The target was a MafI family immunity protein from Bacillota.

Target sequence: MNMDIILDIAKRIKLPTKDIELIGEYLEYREWGIAFEVLCSAIEYDKIQISLVDYSEIKQIGEYMEMDKELWEVFKI

Starting nanobody sequence: EVQLVESGGGLVQAGESLRLSCAASGSIEGIAVWGWYRQPPGKQREGVAAISGSGYTYYAESVKGRFAISKANAKNTVYLQMNSLRPEDTAVYYCKVYTRSGDYWGQGTQVTVSS

Co-folded model of the target and the binder:
């Protein structure tokens, strides 16, 4: 799985530039868990409504990395 | 607004340890990452360590195995344990918090490691 998808999703849902830069920084460090958590936290806190396609992609990433499913199960779809 | 107060800096000899603390107050909802940065004399500020809300950590290569970041969620505080200090660790150390409302910086604490 190519973890650049985390950044692609962030751009597609139009997170602020600061979040895009932070996610990009941690992808460069190969700290994919931090990058993913920044994405998920932004969606939850800002209450961004996301598509089923975006949700499915985020879920696949979280499951691939064996991360806590509560990071994405709280989203509004 | 988030306010950050760093403490724990000082003067130590090479090989000794220091523990830095950074306490956050104010509206801290949506904190994504806590980080430590440092600015050595005459150099640009550089990242040292970071910890996410879920506990994922990052360390710069120069500090791996010597420094440890941790947090106490109940106290809204992040720590940096600095072991086996070297003169090149001399810098002003800054706490930074990434939140949904913005990035916040502490005022910095001086760490000086003498040979």
């Amino acid at each position: 799985m190519n973890m650049d998808i985390i950044l692609d999703i962030a751009k597609r849902i139009k997170l602020p530039t600061k979040d895009i830069e932070l996610i990009g920084e941690y992808l460069e460090y190969r700290e994919w868990g931090i990058a993913f958590e920044v994405l998920c936290s932004a969606i939850e806190y800002d209450k961004i409504q996301i598509s089923l396609v975006d949700y499915s992609e985020i879920k696949q990433i979280g499951e691939y990395m064996e991360m806590d499913k509560e990071l994405w199960e709280v989203f509004k779809i | 607004e988030v306010q950050l107060v760093e403490s724990g800096g000082g003067l130590v000899q090479a090989g000794e340890s220091l523990r830095l603390s950074c306490a956050a107050s104010g509206s801290i909802e949506g904190i994504a990452v806590w980080g430590w940065y440092r600015q050595p004399p005459g150099k640009q500020r550089e990242g040292v360590a970071a910890i996410s809300g879920s506990g994922y950590t990052y360390y710069a290569e120069s500090v791996k195995g010597r420094f440890a970041i941790s947090k106490a969620n109940a106290k809204n505080t992040v720590y940096l344990q600095m072991n086996s200090l070297r003169p090149e660790d001399t810098a002003v150390y800054y706490c930074k918090v990434y939140t949904r409302s913005g990035d916040y910086w502490g005022q910095g604490t001086q760490v000086t490691v003498s040979s």

All structures and binding effects described here were computed, and none was measured experimentally.

Variant S52V (numbered sequentially along the chain) had lower predicted affinity than the starting nanobody, which served as the first reference. In the binder's CDR2, S52 had hydrogen-bonded to target E37. Valine lacks the necessary hydroxyl, a plausible cause of the loss, although the variant could not be placed reliably on the target.

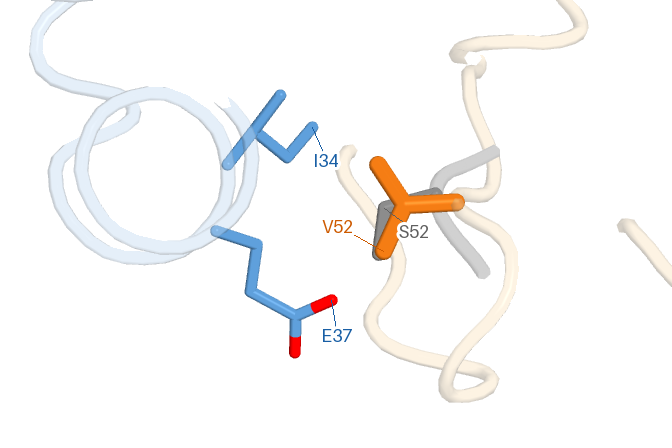
S52V near target I34 and E37, with the old side chain gray, the new one orange and target residues blue. Dashes in these pictures mark polar contacts in a single prediction; the text counts only contacts that most of the models share.

For the R100Q design, predicted affinity fell relative to the reference. This CDR3 arginine had formed salt bridges with target D19 and D46 and rested against A42 and Y45. No dependable binding geometry emerged with glutamine, which is neutral and cannot supply those charge pairs.

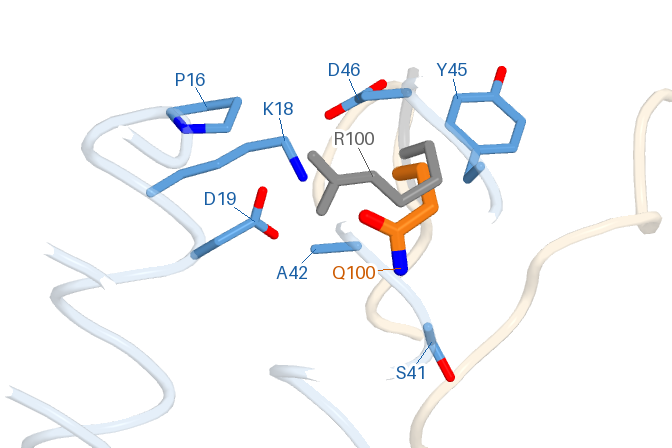
R100Q with target D19, A42, Y45 and D46.

The Y56S design's modelled binding paralleled that of the reference, which was retained. In CDR2, tyrosine had lain against target G33 and M67, whereas serine touched I34, suggesting that the ring was dispensable.

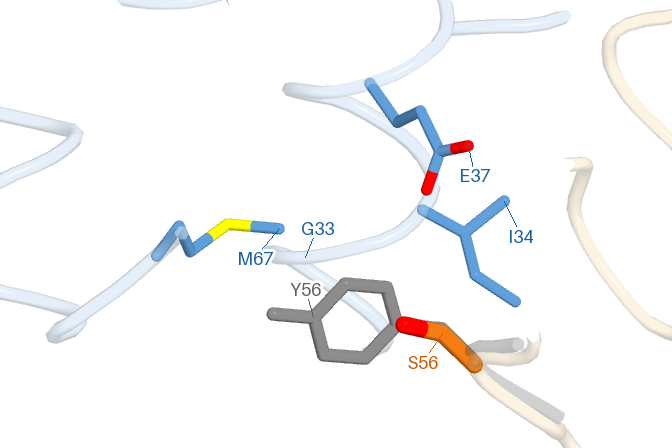
Y56S with target G33, I34 and M67.

Combining S54R and Y98F gave predicted affinity similar to the reference, and neither was kept. In CDR2, R54 preserved the backbone hydrogen bond to target E37 but traded serine's side-chain bond for packing against E37 and L71 and a salt bridge to D68. In CDR3, F98 reached target E25 and Y26 as well as L22. Binder I31 gained packing while R100 lost some, so the effects may have cancelled.

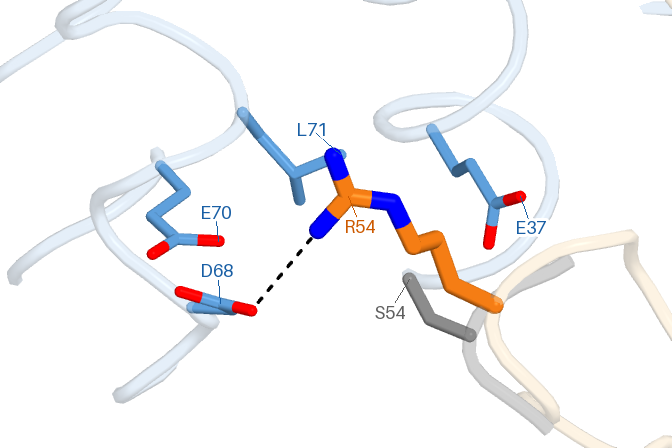
S54R with target E37, D68 and L71.

With Y98H, predicted affinity rose sharply, and this design became the reference. Tyrosine had contacted only target L22, whereas histidine also nestled against K18 and D19 and hydrogen-bonded to D19. Binder V33 additionally met target L22 and I34. The smaller polar ring probably suited the acidic site while letting the neighbouring loop settle closer.

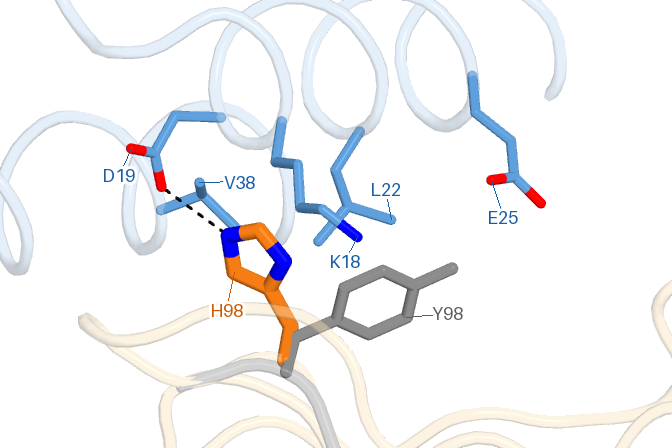
Y98H with target K18, D19 and L22.

The design carrying G53V and D103L greatly underperformed the reference in modelled binding. In CDR2, G53 had made a backbone hydrogen bond to target E37, which valine scarcely reached. In CDR3, L103 leaned on target K18, which aspartate had only grazed. A branched residue may have distorted the CDR2 turn, but the two replacements were not separated.

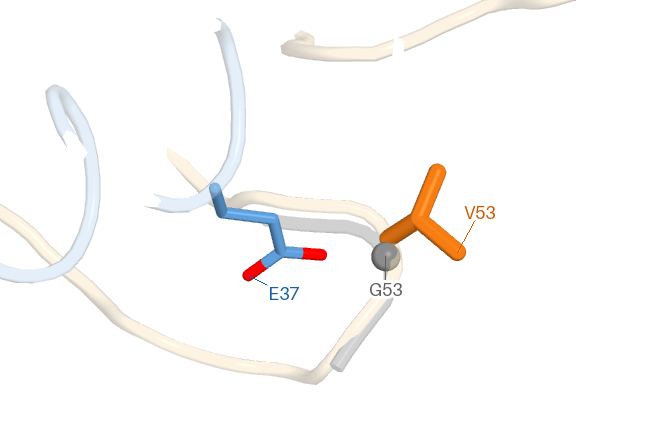
G53V beside target E37.

Variant G102Y had lower predicted affinity than the reference. Either residue at this CDR3 position only brushed target K18. Binder T99 gained a backbone hydrogen bond to that lysine, but binder R100 also came near its positive charge. These contacts did not clearly explain the loss.

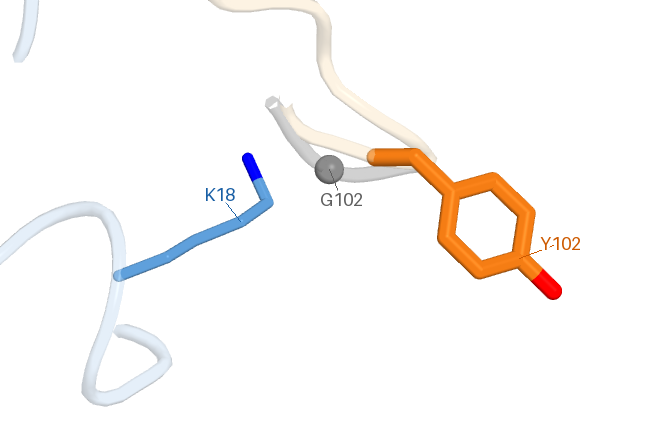
G102Y beside target K18.

For I31T together with Y58W, predicted affinity rose, and both entered the reference. In CDR1, isoleucine had made no consistent contact, whereas threonine lay against target S41 and Y45. In CDR2, W58 kept tyrosine's target partners Y26, Y29 and E31, perhaps covering them more fully with its larger ring. Binder S52 also met target I34, and binder R100 gained a backbone hydrogen bond to target K18 despite their like charges. Neither replacement could be credited alone.

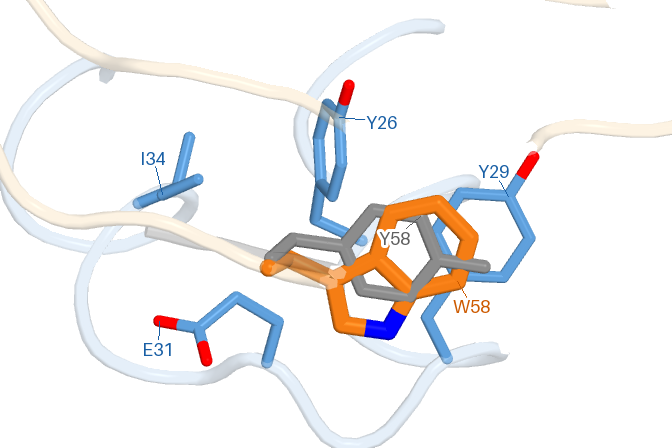
Y58W with target Y26, Y29 and E31.

The S54G and G102L design's modelled binding fell far short of the reference. Binder G54 retained the backbone hydrogen bond to target E37 but lost the hydroxyl's bond, while L102, like glycine, hardly touched target K18. Among other shifts, binder T31 left target Y45. The missing hydroxyl was a plausible cause, though the leucine may have contributed.

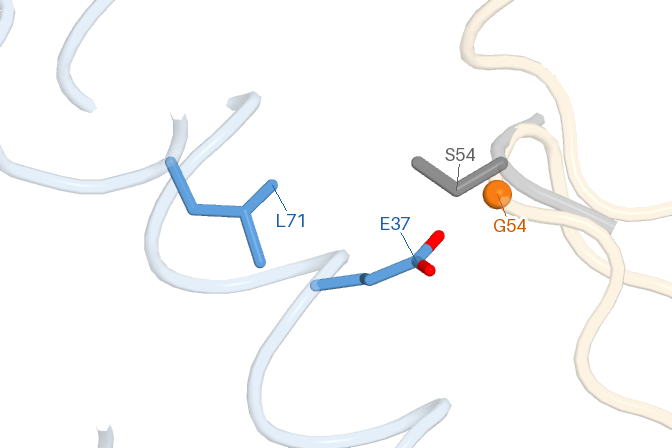
S54G with target E37 and L71.

Variant S52F had much lower predicted affinity than the reference and yielded no trustworthy pose. The binder's serine had fitted against target I34 while hydrogen-bonding to E37. Together with S52V, this suggested a site that needed a small polar side chain.

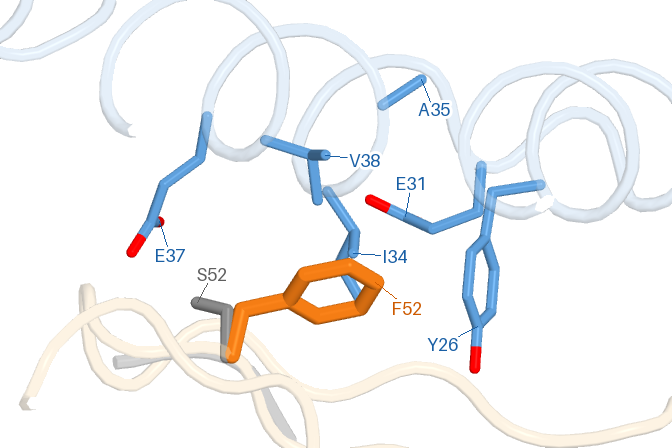
S52F laid onto the earlier design's pose, with target Y26, I34 and E37.

For the reversion H98Y, predicted affinity dropped steeply from the reference. Tyrosine still contacted target K18, D19 and L22, but hydrogen bonds to the backbone of K18 and D19 replaced histidine's bond to D19. Ring size and bonding geometry therefore seemed to matter more than simply reaching these residues.

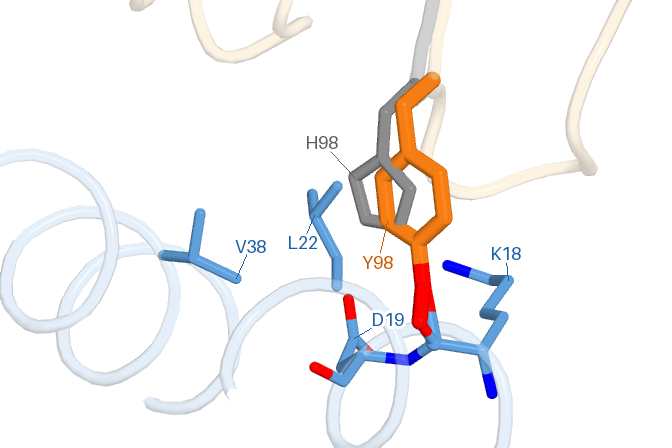
H98Y with target K18, D19 and L22.

Y56S, made again in the current background, outperformed the reference in modelled binding and was adopted. Tyrosine had here touched only target M67, whereas serine hydrogen-bonded to E37, although binder G53 lost its own bond to that glutamate. The replacement had earlier been neutral, so its value apparently depended on the surrounding interface.

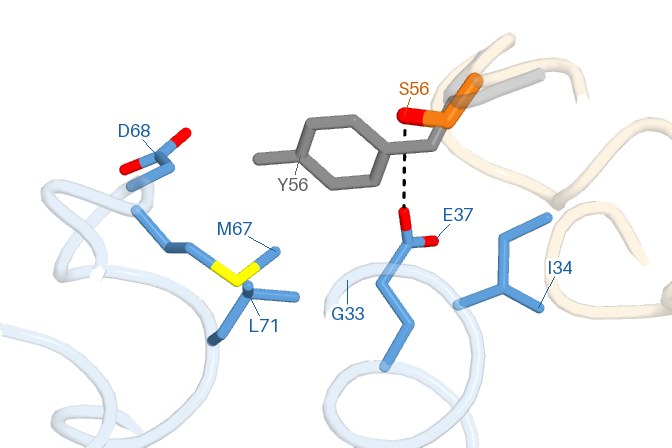
Y56S with target E37 and M67.

Variant S56I had higher predicted affinity still and became the reference. Isoleucine gave up serine's hydrogen bond to target E37 and settled against G33 and I34, while binder G53 regained its backbone bond to E37. A branched aliphatic side chain appeared to fit this nonpolar patch without disturbing the loop's hold on the glutamate.

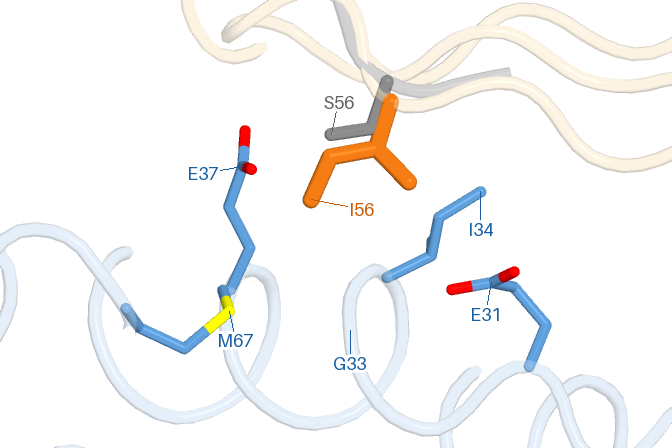
S56I with target G33, I34 and E37.

With T57K and R100E, predicted affinity fell far below the reference. Binder position 57, in CDR2, remained marginal to target E31. Binder E100 gained a salt bridge to target K18 but lost contact with A42 and placed a negative charge beside D19 and D46, arginine's former partners. Repulsion there was the likeliest explanation, consistent with the preference for positive charge suggested by R100Q.

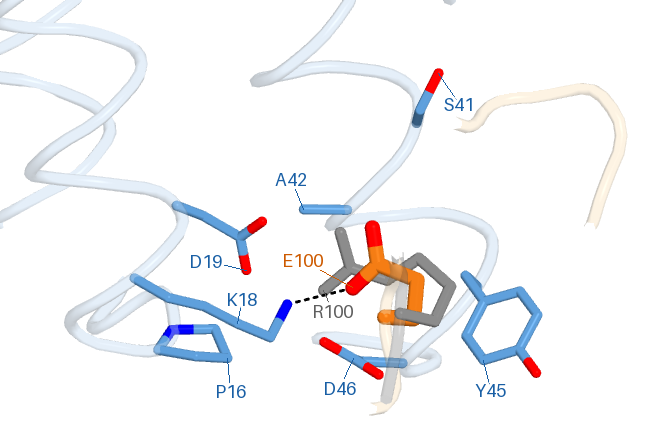
R100E with target K18, D19 and D46.

The V33M and W58A design markedly underperformed the reference in modelled binding, and its placement was uncertain. In CDR1, V33 had contacted target L22 and I34, while binder W58 had covered target Y26, Y29 and E31. Methionine may have crowded the first site and alanine left the second bare, but their shares were unresolved.

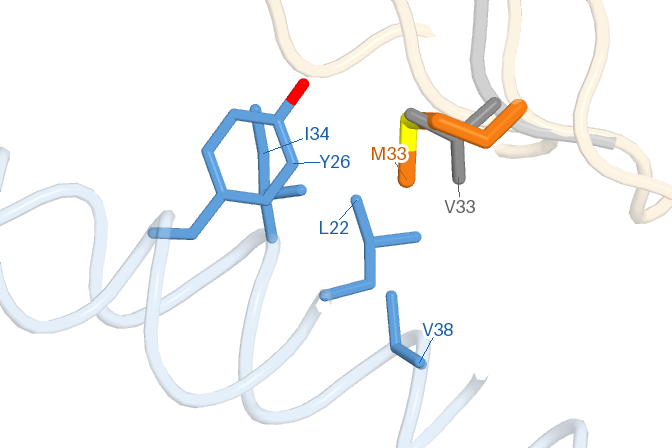
V33M with target L22, Y26 and I34.

Variant I56H had lower predicted affinity than the reference. Histidine lay against target M67 instead of G33 and I34, much as tyrosine had most recently done. A ring at this position seemed to engage that nonpolar patch less well than isoleucine.

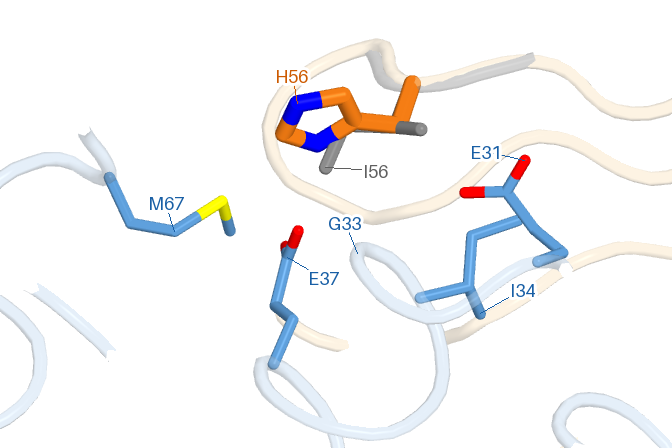
I56H with target G33, I34 and M67.

For S54R combined with I56Y, predicted affinity declined from the reference. Binder R54 again exchanged the side-chain hydrogen bond to target E37 for packing against E37 and L71 and a salt bridge to D68. Binder Y56 contacted target M67 in place of G33 and I34. The new charge pair apparently did not make up for what was surrendered.

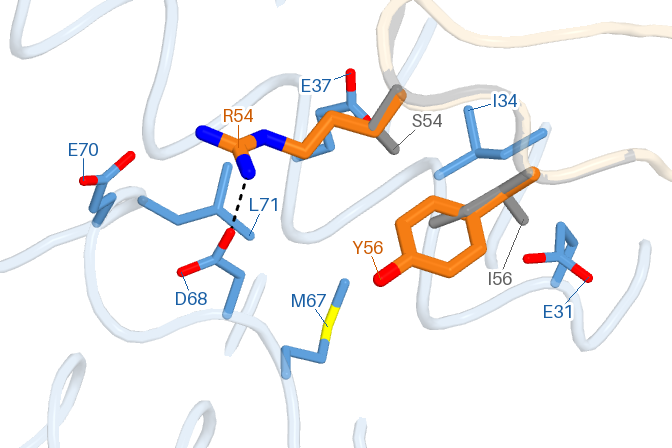
S54R and I56Y with target I34, E37, M67 and D68.

The T57Q and D103M design trailed the reference in modelled binding. Binder Q57, like threonine, only skimmed target E31. Binder M103 lay against target K18 more fully than aspartate had, and binder T99 gained a backbone hydrogen bond to that lysine. These added contacts did not explain the decline, though removing a negative charge near the lysine may have carried a cost.

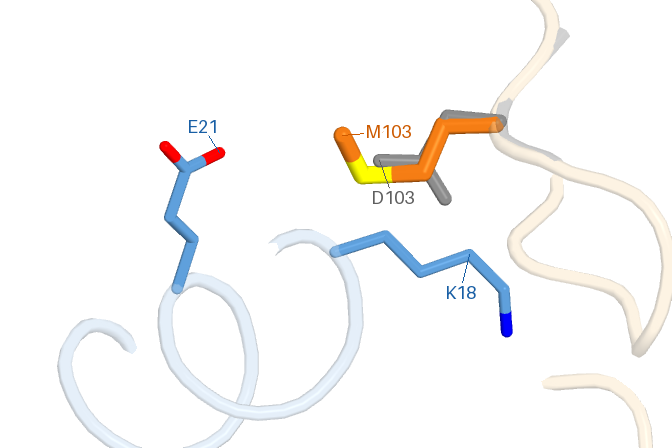
D103M with target K18 and E21.

The best design overall carried I31T, Y56I, Y58W and Y98H. Its interface was modelled with confidence, and its predicted binding was far better than that of the starting nanobody.

Final sequence: EVQLVESGGGLVQAGESLRLSCAASGSIEGTAVWGWYRQPPGKQREGVAAISGSGITWYAESVKGRFAISKANAKNTVYLQMNSLRPEDTAVYYCKVHTRSGDYWGQGTQVTVSS

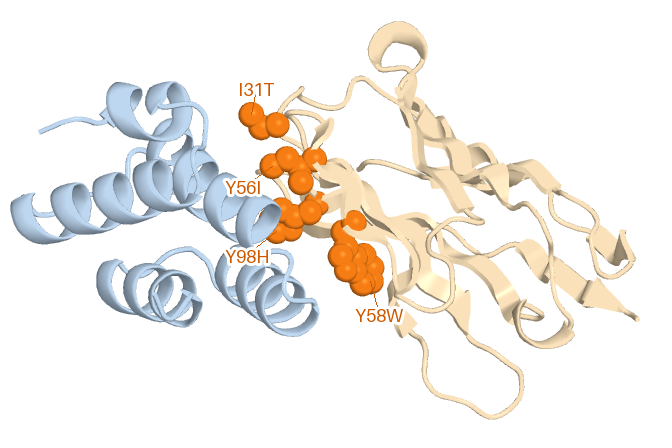
The final complex, with the target pale blue, the binder pale orange and side chains differing from the start as orange spheres.

Taken together, the predictions favored a binder that paired with the target's acidic residues and covered the nonpolar surface around them. In CDR3, this meant histidine at 98 against target D19 and L22, and arginine at 100 bridging target D19 and D46. In CDR2, it meant the small residues S52, G53 and S54 hydrogen-bonding to target E37, isoleucine at 56 on target G33 and I34, and an aromatic residue at 58 over target Y26 and Y29. Binder T31 and V33 added compact packing, although they, like position 58, were changed only in pairs. Binder Y37 and A50, never varied, met target E25 and Y26 respectively.

The predictions disfavored hydrophobic residues at binder position 52, glutamine or glutamate at 100, tyrosine at 98 and rings in place of isoleucine at 56. Bulkier residues at 102 and 103, near target K18, appeared only in designs with weaker predicted binding.